A nanobody against a clostridial helix-turn-helix transcriptional regulator

The binder covered a mostly helical surface of a helix-turn-helix transcriptional regulator from Clostridia, where aliphatic and aromatic side chains lay among polar and charged ones. All structures and outcomes here were computed rather than measured, so every effect on binding is a prediction.

Target sequence: MNYFQRLRDIRHDRDLTQAQVAEILQIGQSDYSKYERGVNMMGVDKYMALAKFYNISLDYLTGLTDTPKTLDGSPYSYKTKNK

Starting nanobody sequence: QVQLVESGGGMVQPGGSLRLSCAASGFTFRFYEMSWVRRAPGKGPEWVSTIGPFGDSASYADSVKGRFTISRDNAKNTLYLQMNSLKPEDTALYYCTASNALSLLLSSSRYDYWGQGTQVTVSS

Predicted starting complex, target first:
Amino acid sequence: MNYFQRLRDIRHDRDLTQAQVAEILQIGQSDYSKYERGVNMMGVDKYMALAKFYNISLDYLTGLTDTPKTLDGSPYSYKTKNK
Amino acid sequence: QVQLVESGGGMVQPGGSLRLSCAASGFTFRFYEMSWVRRAPGKGPEWVSTIGPFGDSASYADSVKGRFTISRDNAKNTLYLQMNSLKPEDTALYYCTASNALSLLLSSSRYDYWGQGTQVTVSS
């Protein structure tokens, strides 16, 4: 539905807390929480940092596509925990 | 206090192998991209290899492709470099480095943390 839900879903797939992602981005946890709730727009610099950190395409990270791919365009193969 | 401590260097004949290790402490290792950088005598730093935080992506300088393998063990906070088919031109001081993804994008400094280096000498 909303592009910022993609941020939360990817973070959960990698078993990370909001505080941990905020640490990676060098911001406060409350600031990162606002991005995942759609309260604030996350800047392109932070999107690029997360794309590199997760090794995923910006198209998937921003929710422009629903097909996960790596930065180089290969099918995304990172295994998450079984549900 | 951040520490990166390299080990496993030494003297080896051409064609030999060495395995370098880097023990990390004082930061959240699994959040960082890790690299090996080497400095040959009289030369500036040369990037050797990089591995992503999750260990699922690795890249190599053309001069070492097929001979060197970078790996990491996030449970042990340790970075490795397996060096095979060593050549005299691989002689250098090898540094372990760490980079945050945001620093890589914005930075006037490519590497946030550096170890002291471990010497590799390849001579007949």
């Amino acid at each position: 539905m909303n592009y910022f839900q993609r941020l939360r879903d990817i973070r959960h797939d990698r078993d990370l807390t909001q505080a941990q992602v905020a640490e990676i981005l060098q911001i406060g946890q409350s600031d990162y929480s606002k991005y995942e709730r759609g309260v604030n727009m996350m800047g392109v610099d932070k999107y690029m940092a997360l794309a590199k950190f997760y090794n995923i395409s910006l198209d998937y990270l921003t929710g422009l596509t629903d097909t996960p791919k790596t930065l180089d365009g290969s099918p995304y193969s990172y295994k998450t925990k079984n549900k | 206090q951040v520490q990166l401590v390299e080990s496993g260097g030494g003297m080896v004949q051409p064609g030999g192998s060495l395995r370098l290790s880097c023990a990390a402490s004082g930061f959240t290792f699994r959040f960082y991209e890790m690299s090996w950088v080497r400095r040959a005598p009289g030369k500036g730093p040369e990037w050797v290899s990089t591995i992503g935080p999750f260990g699922d992506s690795a890249s190599y300088a053309d001069s070492v492709k097929g001979r060197f393998t970078i790996s990491r063990d996030n449970a042990k906070n340790t970075l490795y470099l397996q060096m095979n088919s060593l050549k005299p031109e691989d002689t250098a001081l090898y540094y372990c480095t760490a980079s945050n993804a945001l620093s890589l994008l914005l930075s006037s400094s490519r590497y946030d943390y550096w170890g002291q280096g471990t010497q590799v000498t390849v001579s007949s």

Numbering runs sequentially along each chain and follows no antibody scheme. At the start, the binder's CDR1 loop laid Phe31 against target Gln20, Glu23, Ile24 and Phe53, with Thr28 hydrogen-bonded to target Glu23 and Glu33 salt-bridged to target Lys52. CDR2 met target Arg14, Phe53 and Tyr54, while CDR3 covered the surface around target Leu25, Met48 and Ala49. Each variant was made from the best design so far, the incumbent, and compared with it.

1. The binder was altered by S57Y, and its predicted grip on the target stayed about as it was. In CDR2, serine had only grazed target Asn55, whereas tyrosine rested against it. The fuller contact brought no clear benefit, and the starting design remained the incumbent.

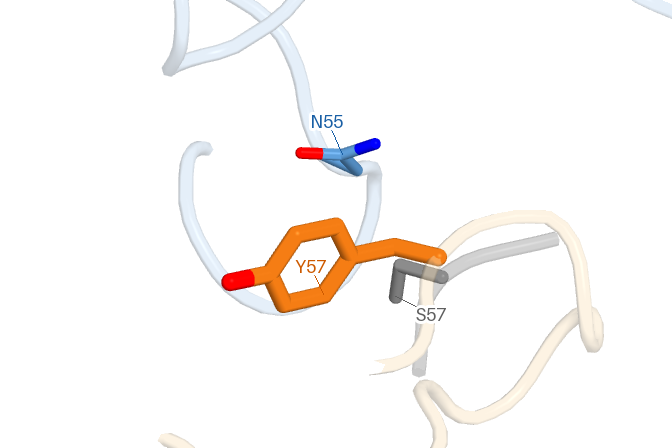
S57Y beside target Asn55, with the old side chain in gray, the new one in orange and the target residue in blue. Each close-up shows one of several predicted models, with close polar atoms joined by dashes; the text goes by what most predictions agree on, which may be fewer bonds.

2. The predicted outcome of L105I for engagement of the target was an improvement. Both side chains at this CDR3 position lay against target Met48 and Ala49, so the contacts alone did not explain the gain. Isoleucine branches closer to the backbone and may have fitted this helix better. The variant became the incumbent.

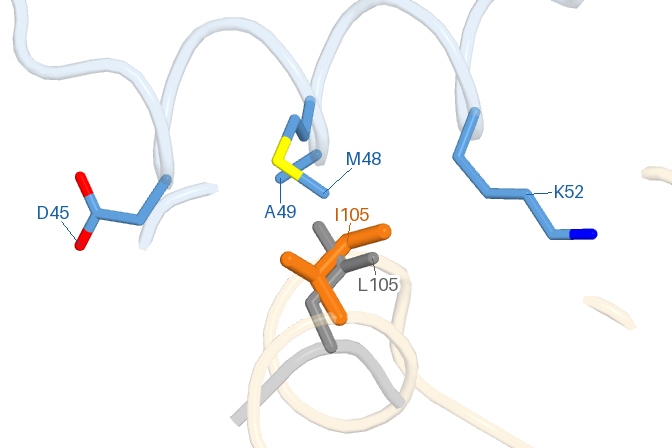
L105I with target Asp45, Met48, Ala49 and Lys52.

3. The F31K variant was expected to bind far less avidly than the incumbent. The CDR1 phenylalanine had nestled among target Leu16, Gln20, Glu23, Ile24 and Phe53, but with lysine no reliable placement emerged. A flexible, charged chain was probably a poor match for this largely nonpolar patch, and the substitution was dropped.

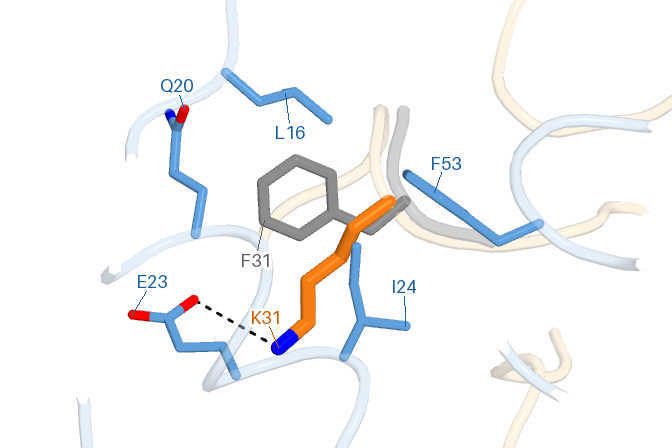
F31K with target Leu16, Gln20, Glu23, Ile24 and Phe53.

4. The N100S variant's predicted affinity stayed roughly level with the incumbent's. In CDR3, asparagine had hydrogen-bonded to target Gln26 and the backbone of target Ile24. Serine merely brushed Gln26, and binder Leu102 lost its packing against target Ala49. Those hydrogen bonds apparently added little, perhaps because water could replace them. The incumbent stood.

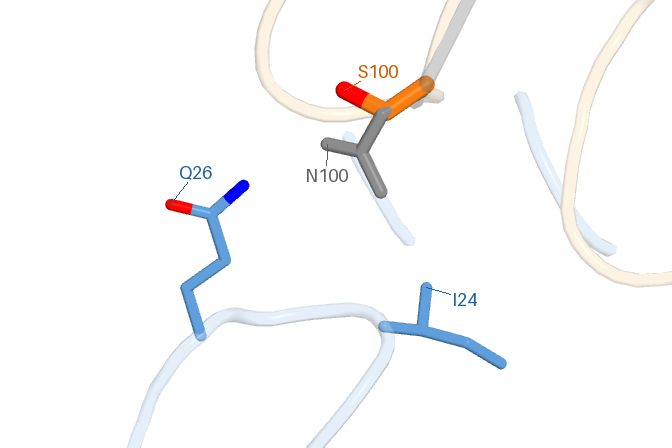
N100S with target Ile24 and Gln26.

5. With F31R, the modelled complex seemed far more loosely bound. Like lysine, arginine could not be placed with confidence, whereas the ring had fitted against target Leu16, Ile24, Phe53 and their neighbors. Nearby target Glu23 was evidently not enough to make a positive charge welcome, and binder Phe31 stayed.

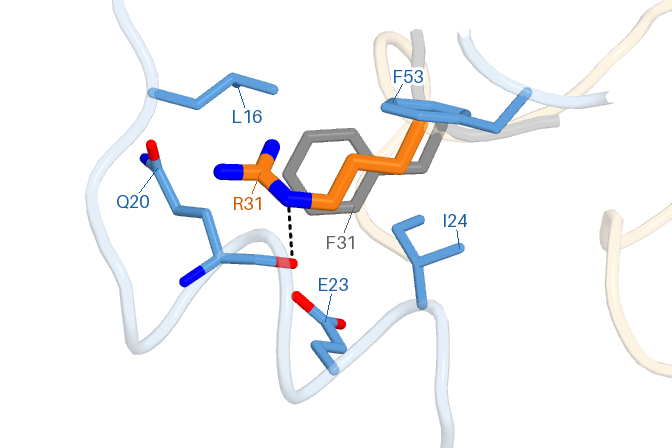
F31R with target Leu16, Gln20, Glu23, Ile24 and Phe53.

6. I105Y appeared detrimental to predicted binding. Tyrosine kept isoleucine's contacts with target Met48 and Ala49 and also reached Lys52, while binder Asn100 lost its hydrogen bond to target Gln26. Since that bond had seemed dispensable, an awkward fit of the larger ring was the likelier cause. Isoleucine was retained.

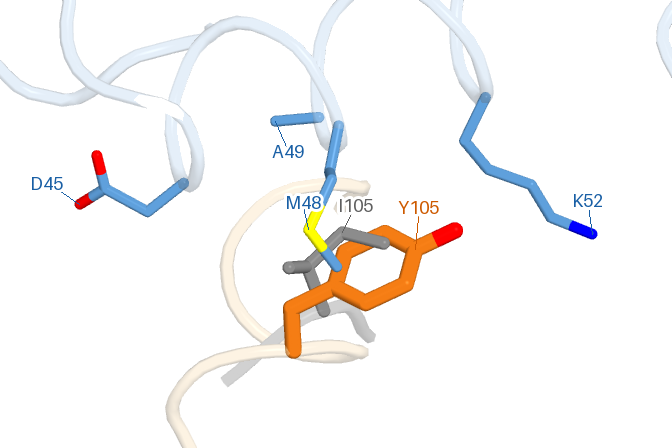
I105Y with target Asp45, Met48, Ala49 and Lys52.

7. The L104A substitution tightened the binder's predicted grip. The CDR3 leucine had made only glancing contact with target Lys52, whereas alanine engaged it through a backbone hydrogen bond, and binder Ile105 gained packing against target Asp45 and Lys52. In exchange, binder Asn100 lost its hydrogen bonds and binder Ala101 eased off target Ala49. The smaller side chain may have let the loop settle differently on the helix. The new incumbent carried L104A/L105I.

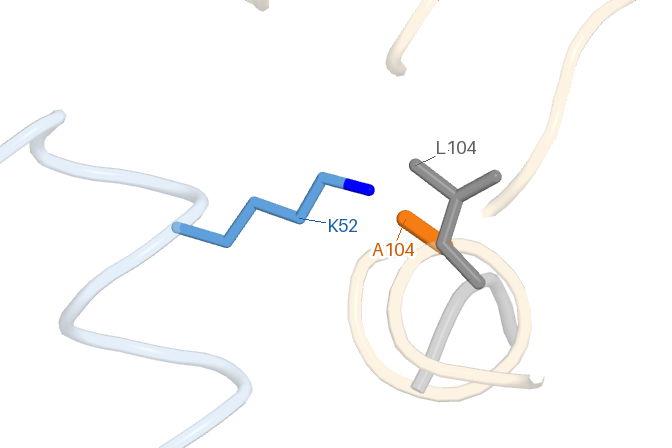
L104A beside target Lys52.

8. The computed outcome of F54D was a loss of engagement. The CDR2 phenylalanine had leaned on target Arg14, Phe53 and Tyr54, while aspartate held no lasting contact, even with the oppositely charged arginine. Binder Tyr32 and Asn100 picked up contacts with target Gln26, and binder Leu102 with target Asp45, but these apparently could not replace the aromatic packing. The variant was set aside.

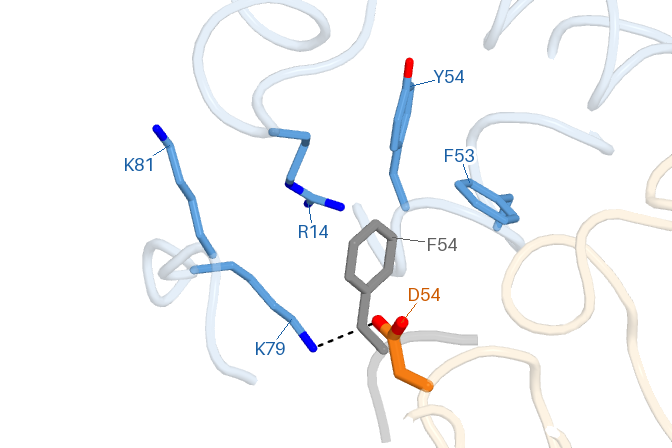
F54D with target Arg14, Phe53, Tyr54, Lys79 and Lys81.

9. The I105L variant was predicted to bind less avidly than the incumbent. Restoring leucine preserved contact with target Met48 and Ala49 but gave up Asp45 and Lys52. Isoleucine had now outperformed its isomer with either leucine or alanine at binder position 104, which suggested that shape mattered beyond hydrophobicity. It was kept.

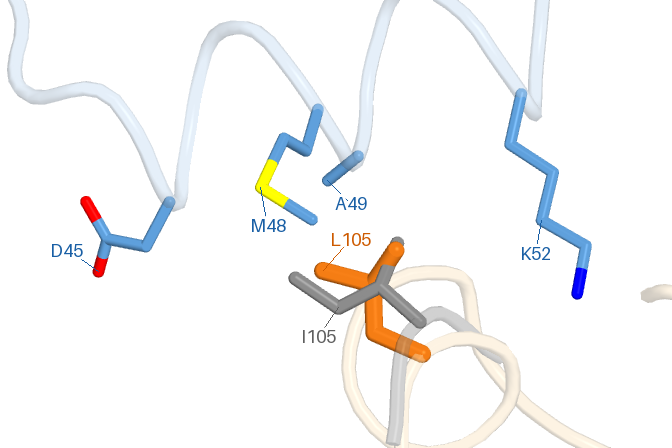
I105L with target Asp45, Met48, Ala49 and Lys52.

10. The A101P variant's computed affinity sank below the incumbent's. The CDR3 alanine had skimmed target Ile24 and Ala49, whereas proline pressed against both and against target Phe53. Binder Asn100 regained its hydrogen bonds, but binder Ala104 lost its backbone bond to target Lys52, and binder Ile105 left target Asp45. Proline's rigidity may have cost the loop more than the added packing returned, and it was not carried forward.

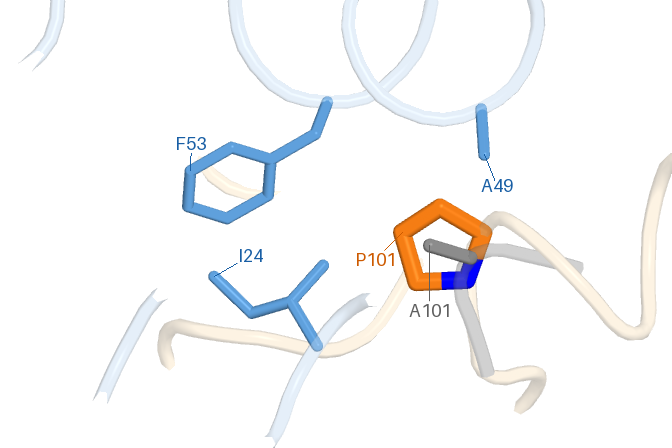
A101P with target Ile24, Ala49 and Phe53.

11. With D56S, the complex was modelled as more loosely bound. The CDR2 aspartate had lain against target Asn55 and hydrogen-bonded to it, while serine kept no stable contact, perhaps for lack of reach. New packing of binder Leu102 on target Ala49 and binder Ala104 on target Lys52 did not make up the difference, so aspartate remained.

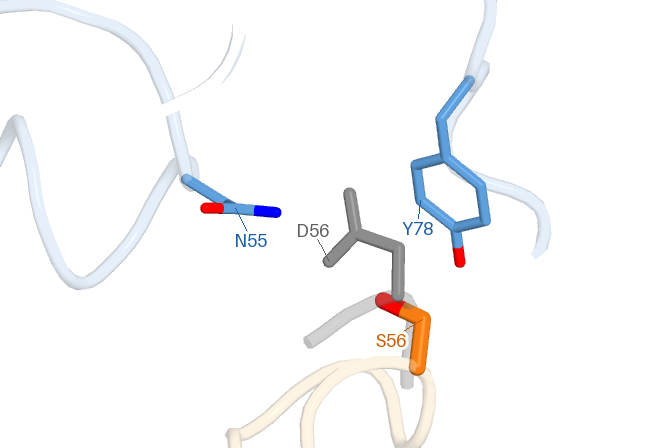
D56S with target Asn55 and Tyr78.

12. I105Y, now made alongside binder Ala104, was predicted to harm binding. Isoleucine had spanned target Asp45, Met48, Ala49 and Lys52, but tyrosine held only Met48. The ring had fared worse in both settings, whether it gained contacts or lost them, consistent with a site suited to a compact aliphatic group. The incumbent was unchanged.

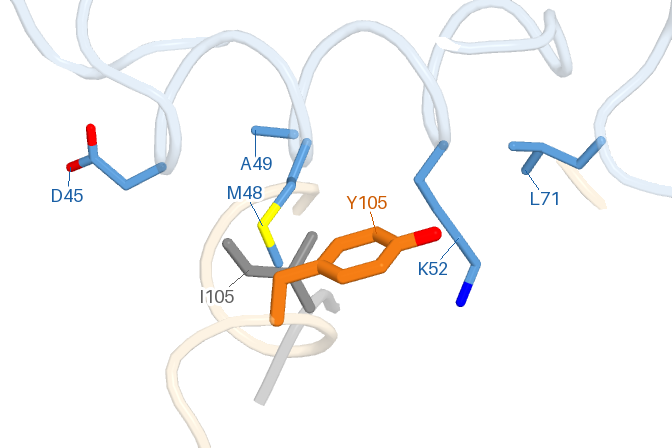
I105Y with target Asp45, Met48, Ala49, Lys52 and Leu71.

13. The binder was altered by P53N, and its predicted grip loosened greatly. Both CDR2 residues lay against target Phe53, but contacts shifted elsewhere. The hydrogen bonds from binder Thr28 to target Glu23 and from binder Ala104 to target Lys52 disappeared, and binder Phe31 parted from target Leu16, although binder Asn100 and Ala101 recovered earlier contacts. Proline may have held a loop shape that seated the whole binder, and it was retained.

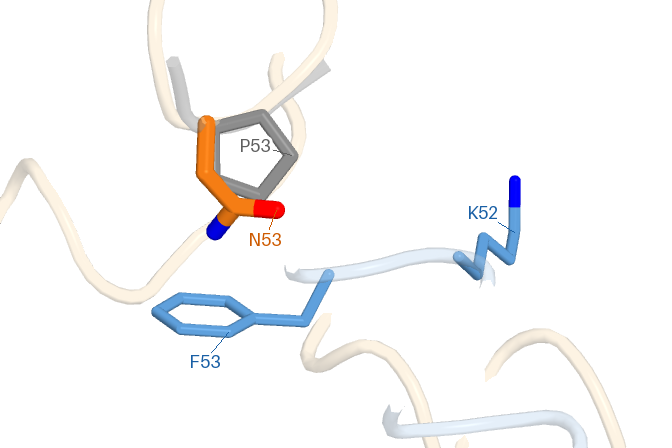
P53N with target Lys52 and Phe53.

14. The predicted outcome of L102I was little change in engagement. The CDR3 leucine had lightly touched target Leu25, Gln26, Asp45 and Ala49. Isoleucine settled on Leu25 alone, and binder Phe31 lost its packing against target Leu16. This position seemed to tolerate either isomer, and the incumbent kept leucine.

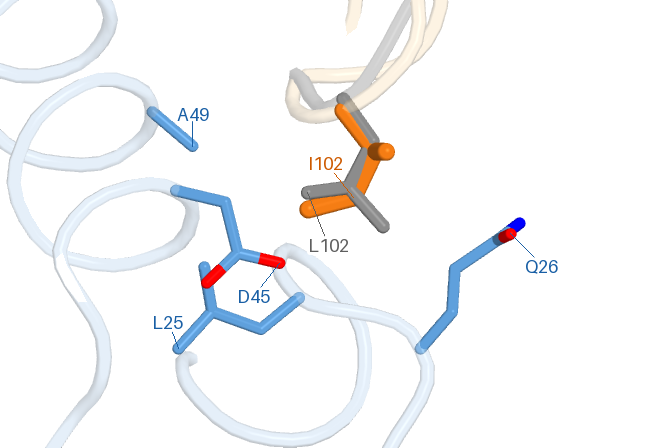
L102I with target Leu25, Gln26, Asp45 and Ala49.

15. The F31H variant was expected to bind much less avidly than the incumbent. Histidine still met target Gln20 and Ile24 but lost Leu16, Glu23 and Phe53. Binder Ala104 also lost its bond to target Lys52, while binder Asn100 regained its hydrogen bonds and binder Ala101 its packing. A smaller, more polar ring apparently could not stand in for phenylalanine, and the variant was discarded.

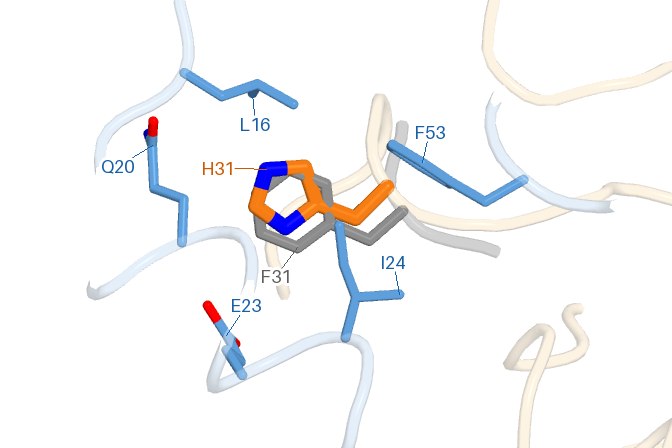
F31H with target Leu16, Gln20, Glu23, Ile24 and Phe53.

16. The A101M variant's predicted affinity rose above the incumbent's. Where alanine had scarcely reached target Ile24 and Ala49, methionine lay against both and extended to target Lys52 and Phe53, with no contacts lost elsewhere. Its flexible nonpolar chain probably filled the space without constraining the backbone as proline would. The substitution was kept.

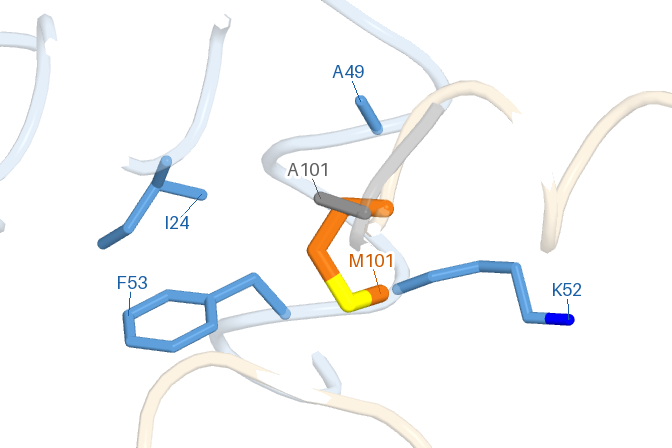
A101M with target Ile24, Ala49, Lys52 and Phe53.

The best design overall carried A101M/L104A/L105I, all in CDR3. It was predicted to bind far better than the starting nanobody, and its interface was modelled with moderate confidence.

Final sequence: QVQLVESGGGMVQPGGSLRLSCAASGFTFRFYEMSWVRRAPGKGPEWVSTIGPFGDSASYADSVKGRFTISRDNAKNTLYLQMNSLKPEDTALYYCTASNMLSAILSSSRYDYWGQGTQVTVSS

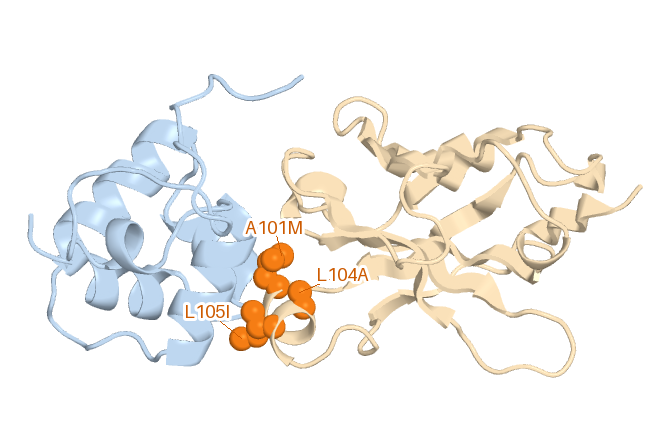
The final complex, with the target in pale blue, the binder in pale orange and the side chains of A101M/L104A/L105I as orange spheres.

The predictions favored a binder that covered target Ile24, Ala49 and Phe53 with well-fitted nonpolar side chains. In the binder's CDR1 and CDR2, they favored phenylalanine at positions 31 and 54, proline at 53, and aspartate at 56 to meet target Asn55. In CDR3 they favored a long, flexible methionine at 101, a small alanine at 104 and a beta-branched isoleucine at 105, while positions 100 and 102 each tolerated the one substitution tried. Binder Thr28 and Glu33 supplied polar links to target Glu23 and Lys52, respectively, but were never varied.

The predictions weighed most heavily against lysine, arginine or histidine at binder position 31 and asparagine at 53. They also disfavored aspartate at 54, serine at 56, proline at 101, and leucine or tyrosine at 105. Extra contacts alone were a poor guide, and added packing seemed most useful when it left the binder's other anchoring contacts in place.